The target is a 3'-to-5' exoribonuclease from Lactobacillales.

Target sequence: MVKEYPQLNASLLYAGIILHDLGKVIELSGALTTEYTTVGNLVGHLVLVDEEITQACLALNIEQNSEDIIVLRHMVLAHHGQLDYGSPVRPRIREAEVLHQIDNIDASMQMLTNAISKTEAGEYTERIFGLENRSFYVPRNVE

Starting minibinder sequence: SLADAFRRFREQQMRVAQAILNRWLEEPADDSPSDRNLRRVALELLRRMEEKPERIIERILAQ

Co-folded model of the target and the binder:
């Protein structure tokens, strides 16, 4: 993707993808760290990741209000794409829209892989809530 | 179990994030201060997200 679209800021996209994956860990923390689980449920993983960015900036003596850091924080806060999905802002830069689409593709592929694994060839999957309640046909011949 | 499933999921997410960072370190997008700062922030967050035991980041950086 980055090679196909050289106008994208690769540094920003790499950082955004990395932080997006780390945010999933914070949101889905299990029995090992009850404080993370409680804070994740009440505050939300996007805000927690944003807090970690500012703490890292302090530890590294990086100016928190520099444009590159503000834009990175936007990447994290906007990547769900809609307020209904928990993002406090919608994407306002091109790279944030790209990250949002990557997240959608990844989530869709996970839902499809799971549903297809439960479906015999030649049949339709169960309706998938996260994909507008659609069902998907599983082809018999995929050789 | 749920604990094992979460552990595997966390390990997978950390592995993917570290793989992207490793490629980025080997092939920087450019030589700008912004690229360096963003890499440093990403690396620092990986270190902070590491549970104790702290060996995961060291193994990945040795690749």
């Amino acid at each position: 993707m980055v090679k196909e679209y050289p106008q994208l800021n690769a540094s920003l996209l790499y950082a955004g993808i990395i932080l997006h994956d780390l945010g999933k860990v914070i949101e889905l923390s299990g029995a090992l760290t009850t404080e993370y689980t409680t804070v994740g449920n009440l505050v939300g993983h996007l805000v927690l990741v944003d807090e970690e960015i500012t703490q890292a900036c302090l530890a590294l003596n990086i100016e928190q209000n520099s444009e590159d850091i503000i834009v990175l924080r936007h990447m994290v806060l906007a990547h769900h794409g809609q307020l209904d999905y928990g993002s406090p802002v919608r994407p306002r830069i091109r790279e944030a829209e790209v990250l949002h689409q990557i997240d959608n593709i990844d989530a869709s592929m996970q839902m499809l892989t799971n549903a297809i694994s439960k479906t015999e060839a030649g049949e339709y999957t169960e309706r998938i809530f996260g994909l507008e309640n659609r069902s998907f046909y599983v082809p018999r011949n995929v050789e | 179990s749920l604990a094992d499933a979460f552990r595997r999921f966390r390990e997978q997410q950390m592995r993917v994030a570290q793989a992207i960072l490793n490629r980025w370190l080997e092939e920087p997008a450019d030589d700008s201060p912004s690229d360096r700062n963003l890499r440093r922030v990403a690396l620092e967050l990986l270190r902070r997200m590491e549970e104790k035991p702290e060996r995961i980041i060291e193994r990945i950086l040795a690749q």

All structures and outcomes here are computed from predicted complexes, and none is measured in an experiment.

## Mutant 1: p.Gln13His

Gln13, in the binder's first helix, rests against target Val25. Histidine here is predicted to improve binding. It hydrogen bonds to target Asp21 and packs against Asp21 and Lys24, while binder Val16 also reaches Asp21. The ring probably suits this charged patch by combining a hydrogen bond donor with a flat packing surface. This mutant becomes the parent sequence.

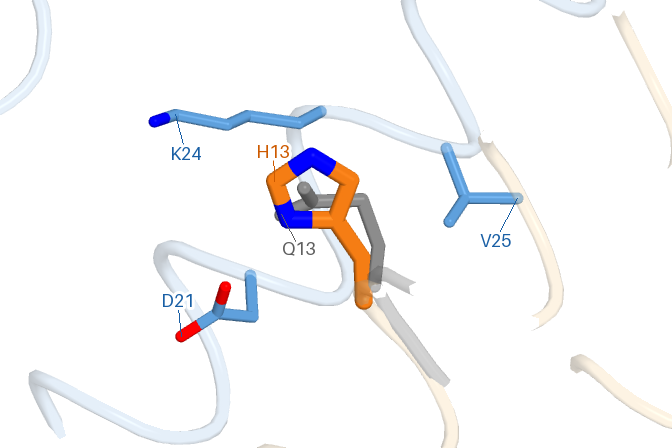
p.Gln13His beside target Asp21, Lys24 and Val25, with the old side chain gray, the new one orange and target residues blue. In every panel, a dashed line is a polar contact in that particular model; the text counts only contacts that most of the models share.

## Mutant 2: p.Trp24Met/p.Leu46Ile

Trp24 in helix 1 covers target Ser11, Tyr14, Ala15 and Ile18, while Leu46 in helix 2 only grazes target Leu22. The double mutant is a poorer predicted binder and is dropped. It has no reliable pose from which to read contacts. Losing the broad indole ring is a plausible cause, but this mutant cannot separate the two mutations.

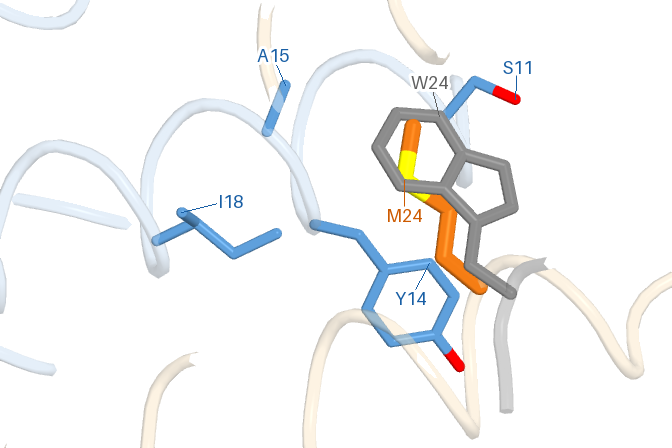
p.Trp24Met with target Ser11, Tyr14, Ala15 and Ile18.

## Mutant 3: p.Asn37Met

Asn37, early in helix 2, touches target Ile62. Methionine leaves predicted binding about the same and is not kept. It reaches target Asp68 as well as Ile62, but binder Ser34 and Arg40 lose their respective contacts with those residues, so the exchange may simply balance out.

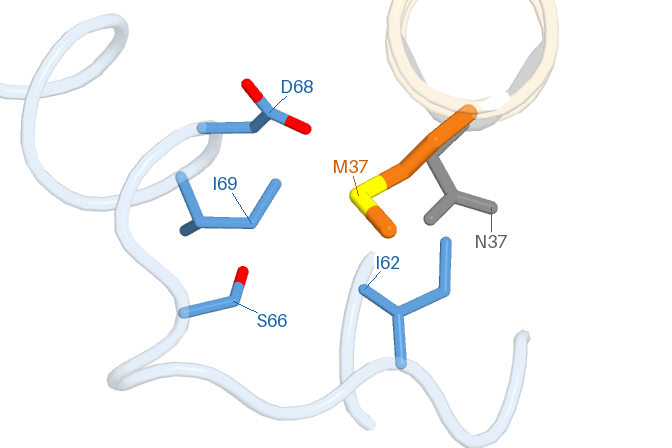
p.Asn37Met with target Ile62, Ser66, Asp68 and Ile69.

## Mutant 4: p.Phe6Arg/p.Phe9Arg

Both phenylalanines lie early in helix 1, Phe6 against target Leu28, Ser29 and Leu32, and Phe9 against target Lys24 and Leu28. Together the mutations are predicted to be helpful, and both enter the parent sequence.

Arg6 hydrogen bonds to the backbone of target Glu27 and touches Ala31, and both arginines pack on target Leu28. Nearby, binder Arg10 gains target Leu28 and Ser29. Farther off, binder Arg48 replaces binder Lys52 in a salt bridge with target Glu52. Arginine may work because its long stem retains nonpolar contact while its tip reaches polar groups, though neither mutation can be credited alone.

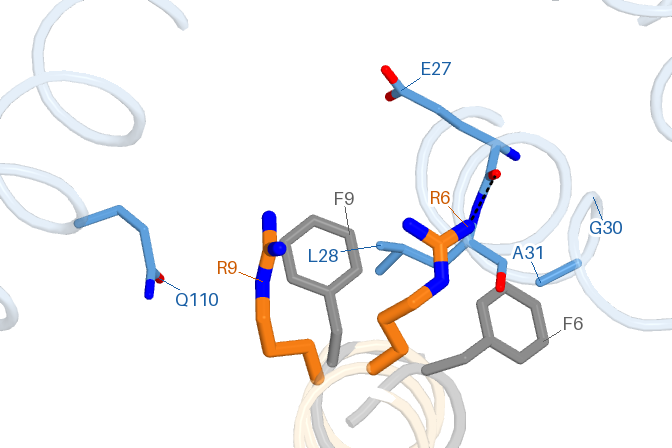
p.Phe6Arg/p.Phe9Arg with target Glu27, Leu28, Gly30, Ala31 and Gln110, the old binder laid onto the new pose.

## Mutant 5: p.Leu46Ile

Leu46 makes only a glancing contact with target Leu22. With isoleucine, the design is a better predicted binder, and the mutation is carried forward. Ile46 packs against both Ile18 and Leu22 of the target, suggesting that branching nearer the backbone fits this hydrophobic surface more closely. This points to p.Trp24Met as the problem in mutant 2, although the parent sequence has since changed.

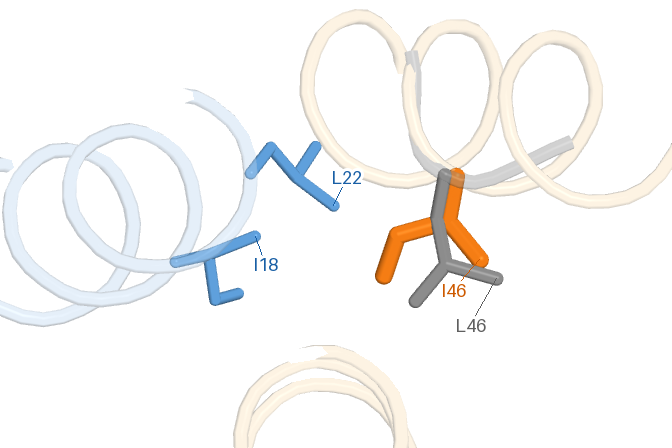
p.Leu46Ile with target Ile18 and Leu22.

## Mutant 6: p.Leu21Asn

Leu21 in helix 1 sits against target Ile18. Asparagine is predicted to impair binding severely and is rejected. It hardly reaches Ile18. A shorter, polar side chain probably leaves a gap in the hydrophobic packing, and asparagine also favors helices less than leucine does.

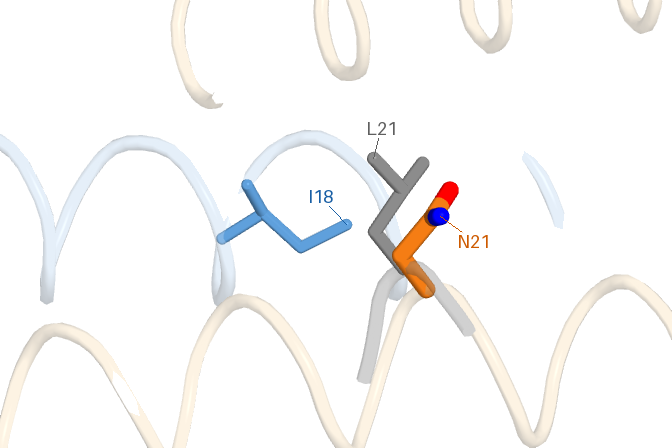
p.Leu21Asn with target Ile18.

## Mutant 7: p.Leu61Pro

Leu61, near the end of helix 3, has no stable contact with the target. Proline is predicted to be harmless but brings no gain, so the parent sequence stays. Pro61 makes no stable contact either. Proline disrupts helices, but this close to the terminus there is probably little to disturb.

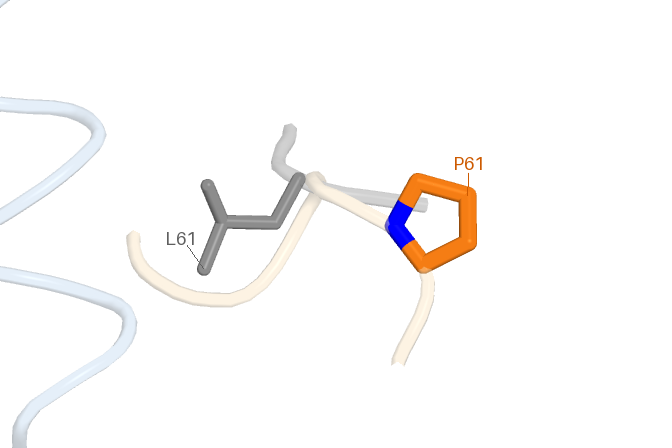
p.Leu61Pro, the old binder laid onto the new pose, with no target residue close enough to draw.

## Mutant 8: p.Ala42Met

Ala42 in helix 2 faces target Ile18. The mutation is predicted to be harmful and is discarded. Methionine touches more of the target (Ala15, Ile18, Leu19 and Leu72), yet binder Arg9, His13 and Leu38 lose contacts with target Gln110, Asp21 and Asp68, respectively. The bulkier side chain may crowd a snug site and shift the binder.

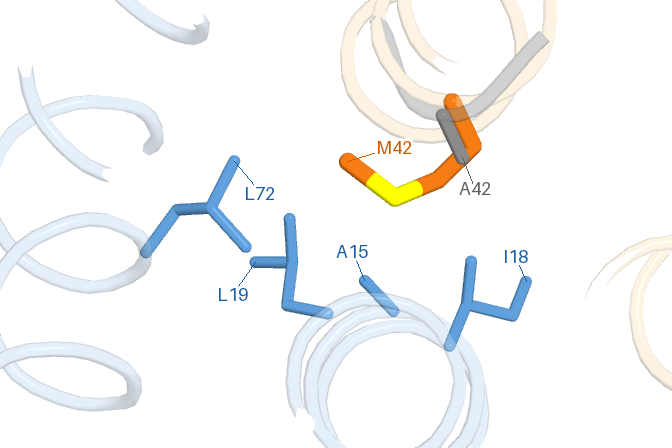
p.Ala42Met with target Ala15, Ile18, Leu19 and Leu72.

## Mutant 9: p.Asn37Thr

Asn37 packs against target Ile62. Threonine makes no clear difference to predicted binding and is not adopted. It keeps the Ile62 contact, while other contacts come and go around the interface. As with methionine, the position appears tolerant of different side chains.

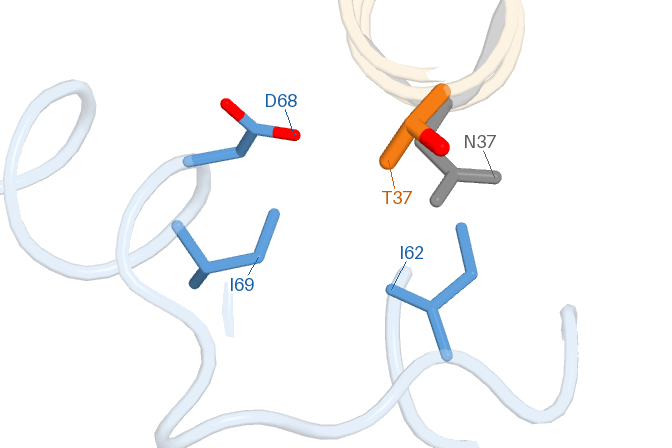
p.Asn37Thr with target Ile62, Asp68 and Ile69.

## Mutant 10: p.Trp24Met

Trp24 spans target Ser11, Tyr14, Ala15 and Ile18. Changed on its own, it gives a much poorer predicted binder, so tryptophan stays. Met24 retains Ser11 and Tyr14 but loses Ala15 and Ile18, and new binder contacts with target Tyr14 do not compensate. A thin, flexible side chain apparently cannot cover this helical face as the rigid indole does.

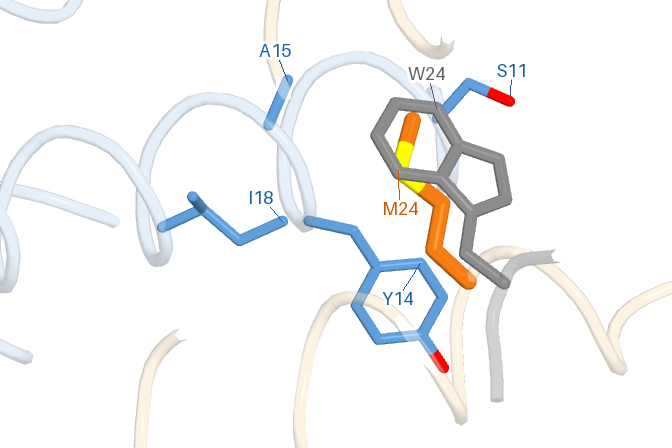
p.Trp24Met with target Ser11, Tyr14, Ala15 and Ile18.

## Mutant 11: p.Asn22Asp/p.Leu45Met

Asn22 in helix 1 has no lasting target contact, whereas Leu45 in helix 2 packs against target Leu19, Glu52 and Ile53. The pair is predicted to be neutral, and neither is kept. Asp22 stays clear of the target, and Met45 preserves leucine's contacts while adding target Ala56. A similarly sized hydrophobic residue seems to do the same job.

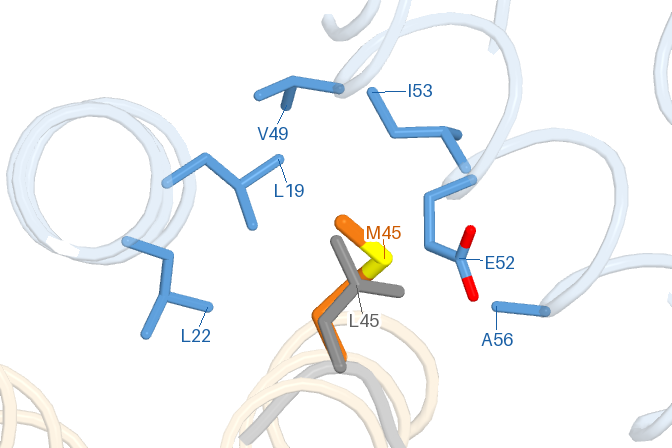
p.Leu45Met with target Leu19, Leu22, Val49, Glu52, Ile53 and Ala56.

## Mutant 12: p.Ala17Gly/p.Trp24Met

Along helix 1, Ala17 touches target Leu22, and Trp24 lies over target Ser11, Tyr14, Ala15 and Ile18. The combination is predicted to impair binding sharply and is dropped. Its placement on the target is too uncertain to assign contacts. Since p.Trp24Met is damaging alone, the contribution of glycine cannot be judged here.

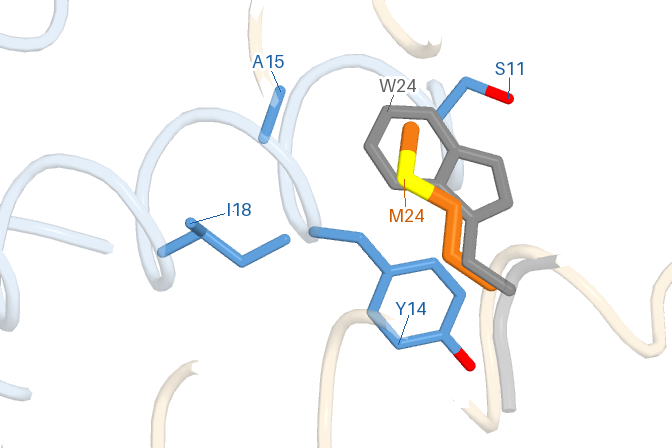
p.Trp24Met with target Ser11, Tyr14, Ala15 and Ile18.

## Mutant 13: p.Ala17Gly

The methyl group of Ala17 packs against target Leu22. Removing it alone is predicted to be very harmful, and the parent sequence keeps alanine. Gly17 loses Leu22 and only brushes target Ile18 and Asp21. Glycine probably both leaves a cavity and loosens the helix that carries His13, Leu21 and Trp24.

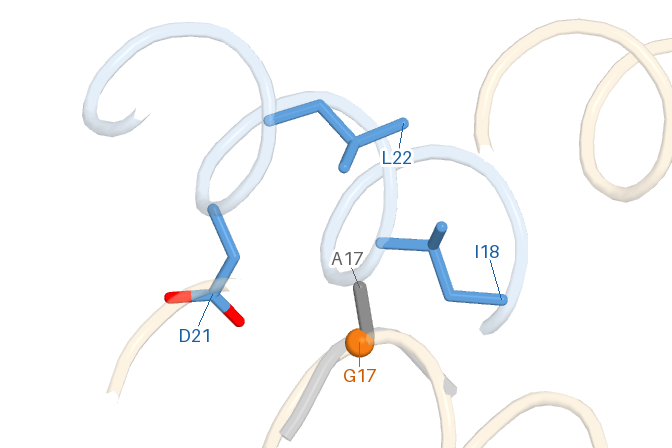
p.Ala17Gly with target Ile18, Asp21 and Leu22.

## Mutant 14: p.Arg9Lys/p.Glu58Leu

Arg9 packs on target Leu28 and hydrogen bonds to target Gln110, while Glu58 in helix 3 has no consistent target contact. This mutant is a poorer predicted binder and is set aside. Lys9 keeps Leu28 but loses the hydrogen bond, and Leu58 remains off the interface. Lysine's shorter reach may matter, but so may replacing the charge at position 58 with a hydrophobic group.

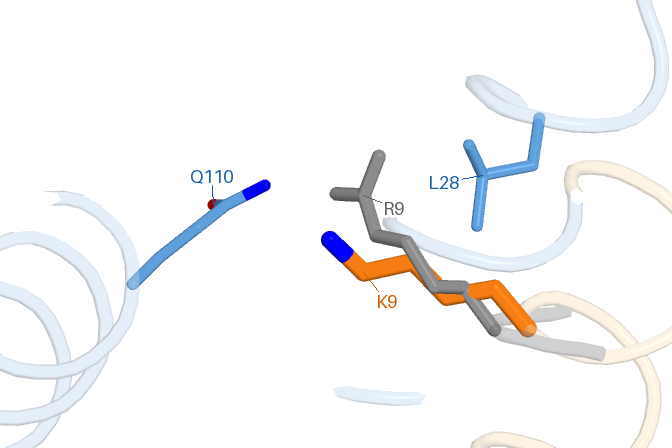
p.Arg9Lys with target Leu28 and Gln110.

## Mutant 15: p.Leu38Phe

Leu38 in helix 2 contacts target Ser11, Asp68 and Leu72. Predicted binding is essentially unchanged with phenylalanine, which is not retained. The ring keeps those contacts and adds target Leu12, so the site seems to have room for it. The bond from binder Arg9 to target Gln110 disappears here too, a reason not to blame that loss alone for mutant 14.

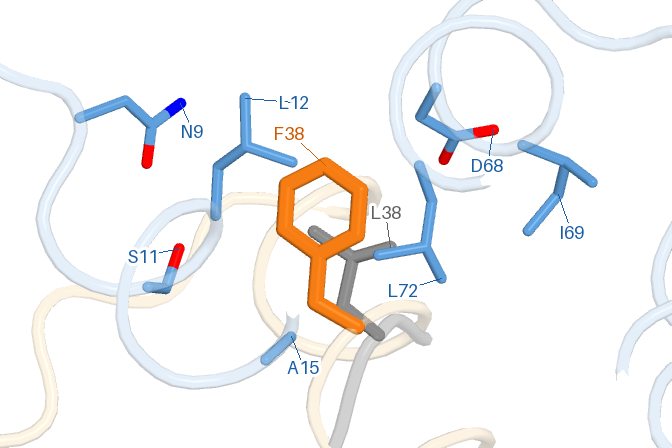
p.Leu38Phe with target Asn9, Ser11, Leu12, Ala15, Asp68, Ile69 and Leu72.

## Mutant 16: p.Arg40Leu

Arg40 in helix 2 hydrogen bonds to the backbone of target Leu60 and packs against Leu60 and Ile62. The mutation is predicted to be harmless, without any benefit, and is not carried forward. Leu40 makes only faint contact with Leu60. The lost interactions evidently count for little, perhaps because water competes for an exposed hydrogen bond.

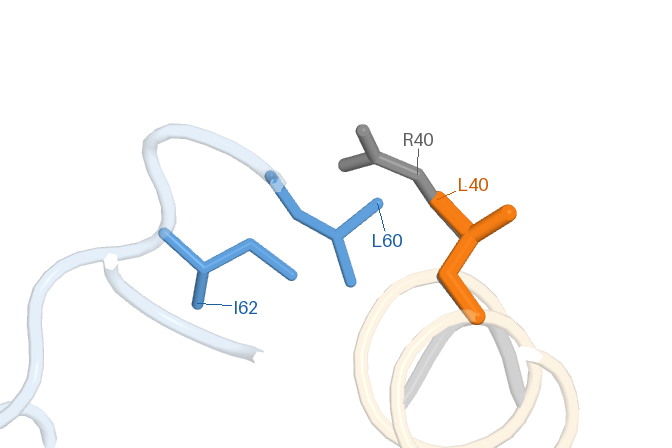
p.Arg40Leu with target Leu60 and Ile62.

## Mutant 17: p.Gln12Tyr/p.Asn37Thr

Gln12 in helix 1 does not reliably touch the target, and Asn37 rests on target Ile62. The double mutant is about as good a predicted binder as the parent sequence, which remains in place. Tyr12 finds no stable partner and Thr37 keeps Ile62, in line with the neutral result for threonine alone.

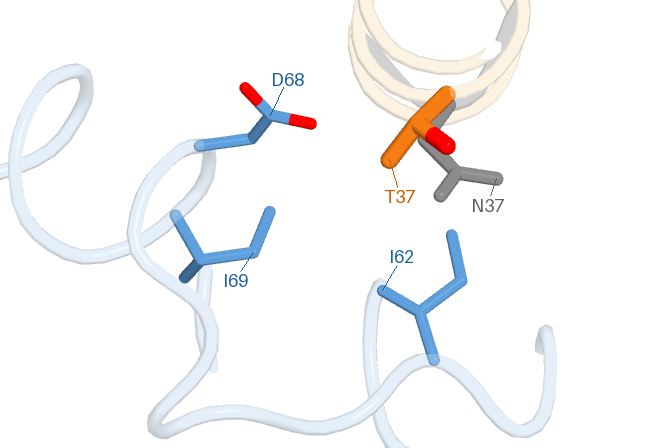
p.Asn37Thr with target Ile62, Asp68 and Ile69.

## Mutant 18: p.Glu54Gln

Glu54 in helix 3 just brushes target Leu32. Removing its charge has no appreciable effect on predicted binding, and the mutation is not kept. Gln54 has no persistent target contact, which suggests that this position contributes little.

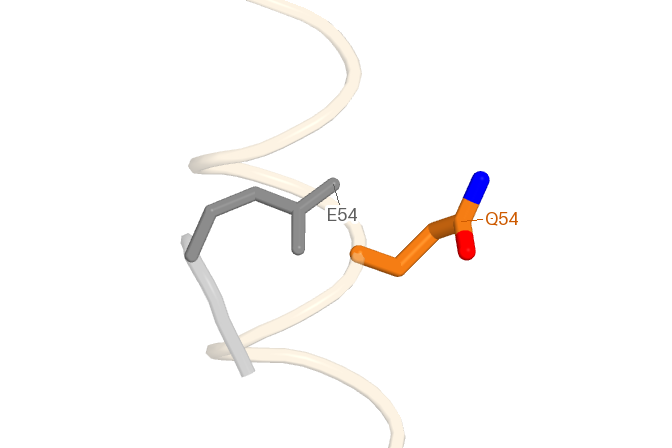
p.Glu54Gln, the old binder laid onto the new pose, with no target residue close enough to draw.

## What the predictions favor

The best design is mutant 5, carrying p.Phe6Arg/p.Phe9Arg/p.Gln13His/p.Leu46Ile. It is a far better predicted binder than the starting design, and its interface is modelled with confidence.

Final sequence: SLADARRRRREQHMRVAQAILNRWLEEPADDSPSDRNLRRVALELIRRMEEKPERIIERILAQ

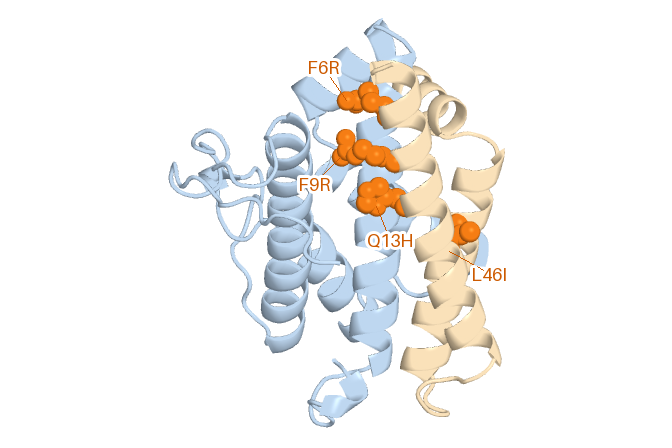
The final complex, with the target pale blue, the binder pale orange and side chains that differ from the start as orange spheres.

The predictions favor close hydrophobic packing along the target helix bearing Tyr14, Ala15, Ile18 and Leu22. On the binder, that means a broad aromatic ring at position 24, leucine at 21, isoleucine at 46 and the small methyl group of alanine at 17 and 42. Binder positions 38 and 45 also pack on the target but accept other hydrophobic residues.

Toward target Asp21, Lys24, Glu27 and Leu28, side chains that can both pack and hydrogen bond are favored: histidine at binder position 13, and arginines at 6 and 9, supported as a pair. The substitutions tried at binder positions 12, 22, 37, 40, 54 and 61 make little difference.

The changes predicted to cost most are shrinking Trp24, making Leu21 polar and replacing Ala17 with glycine. Extra bulk at Ala42 is also best avoided, even though it touches more of the target.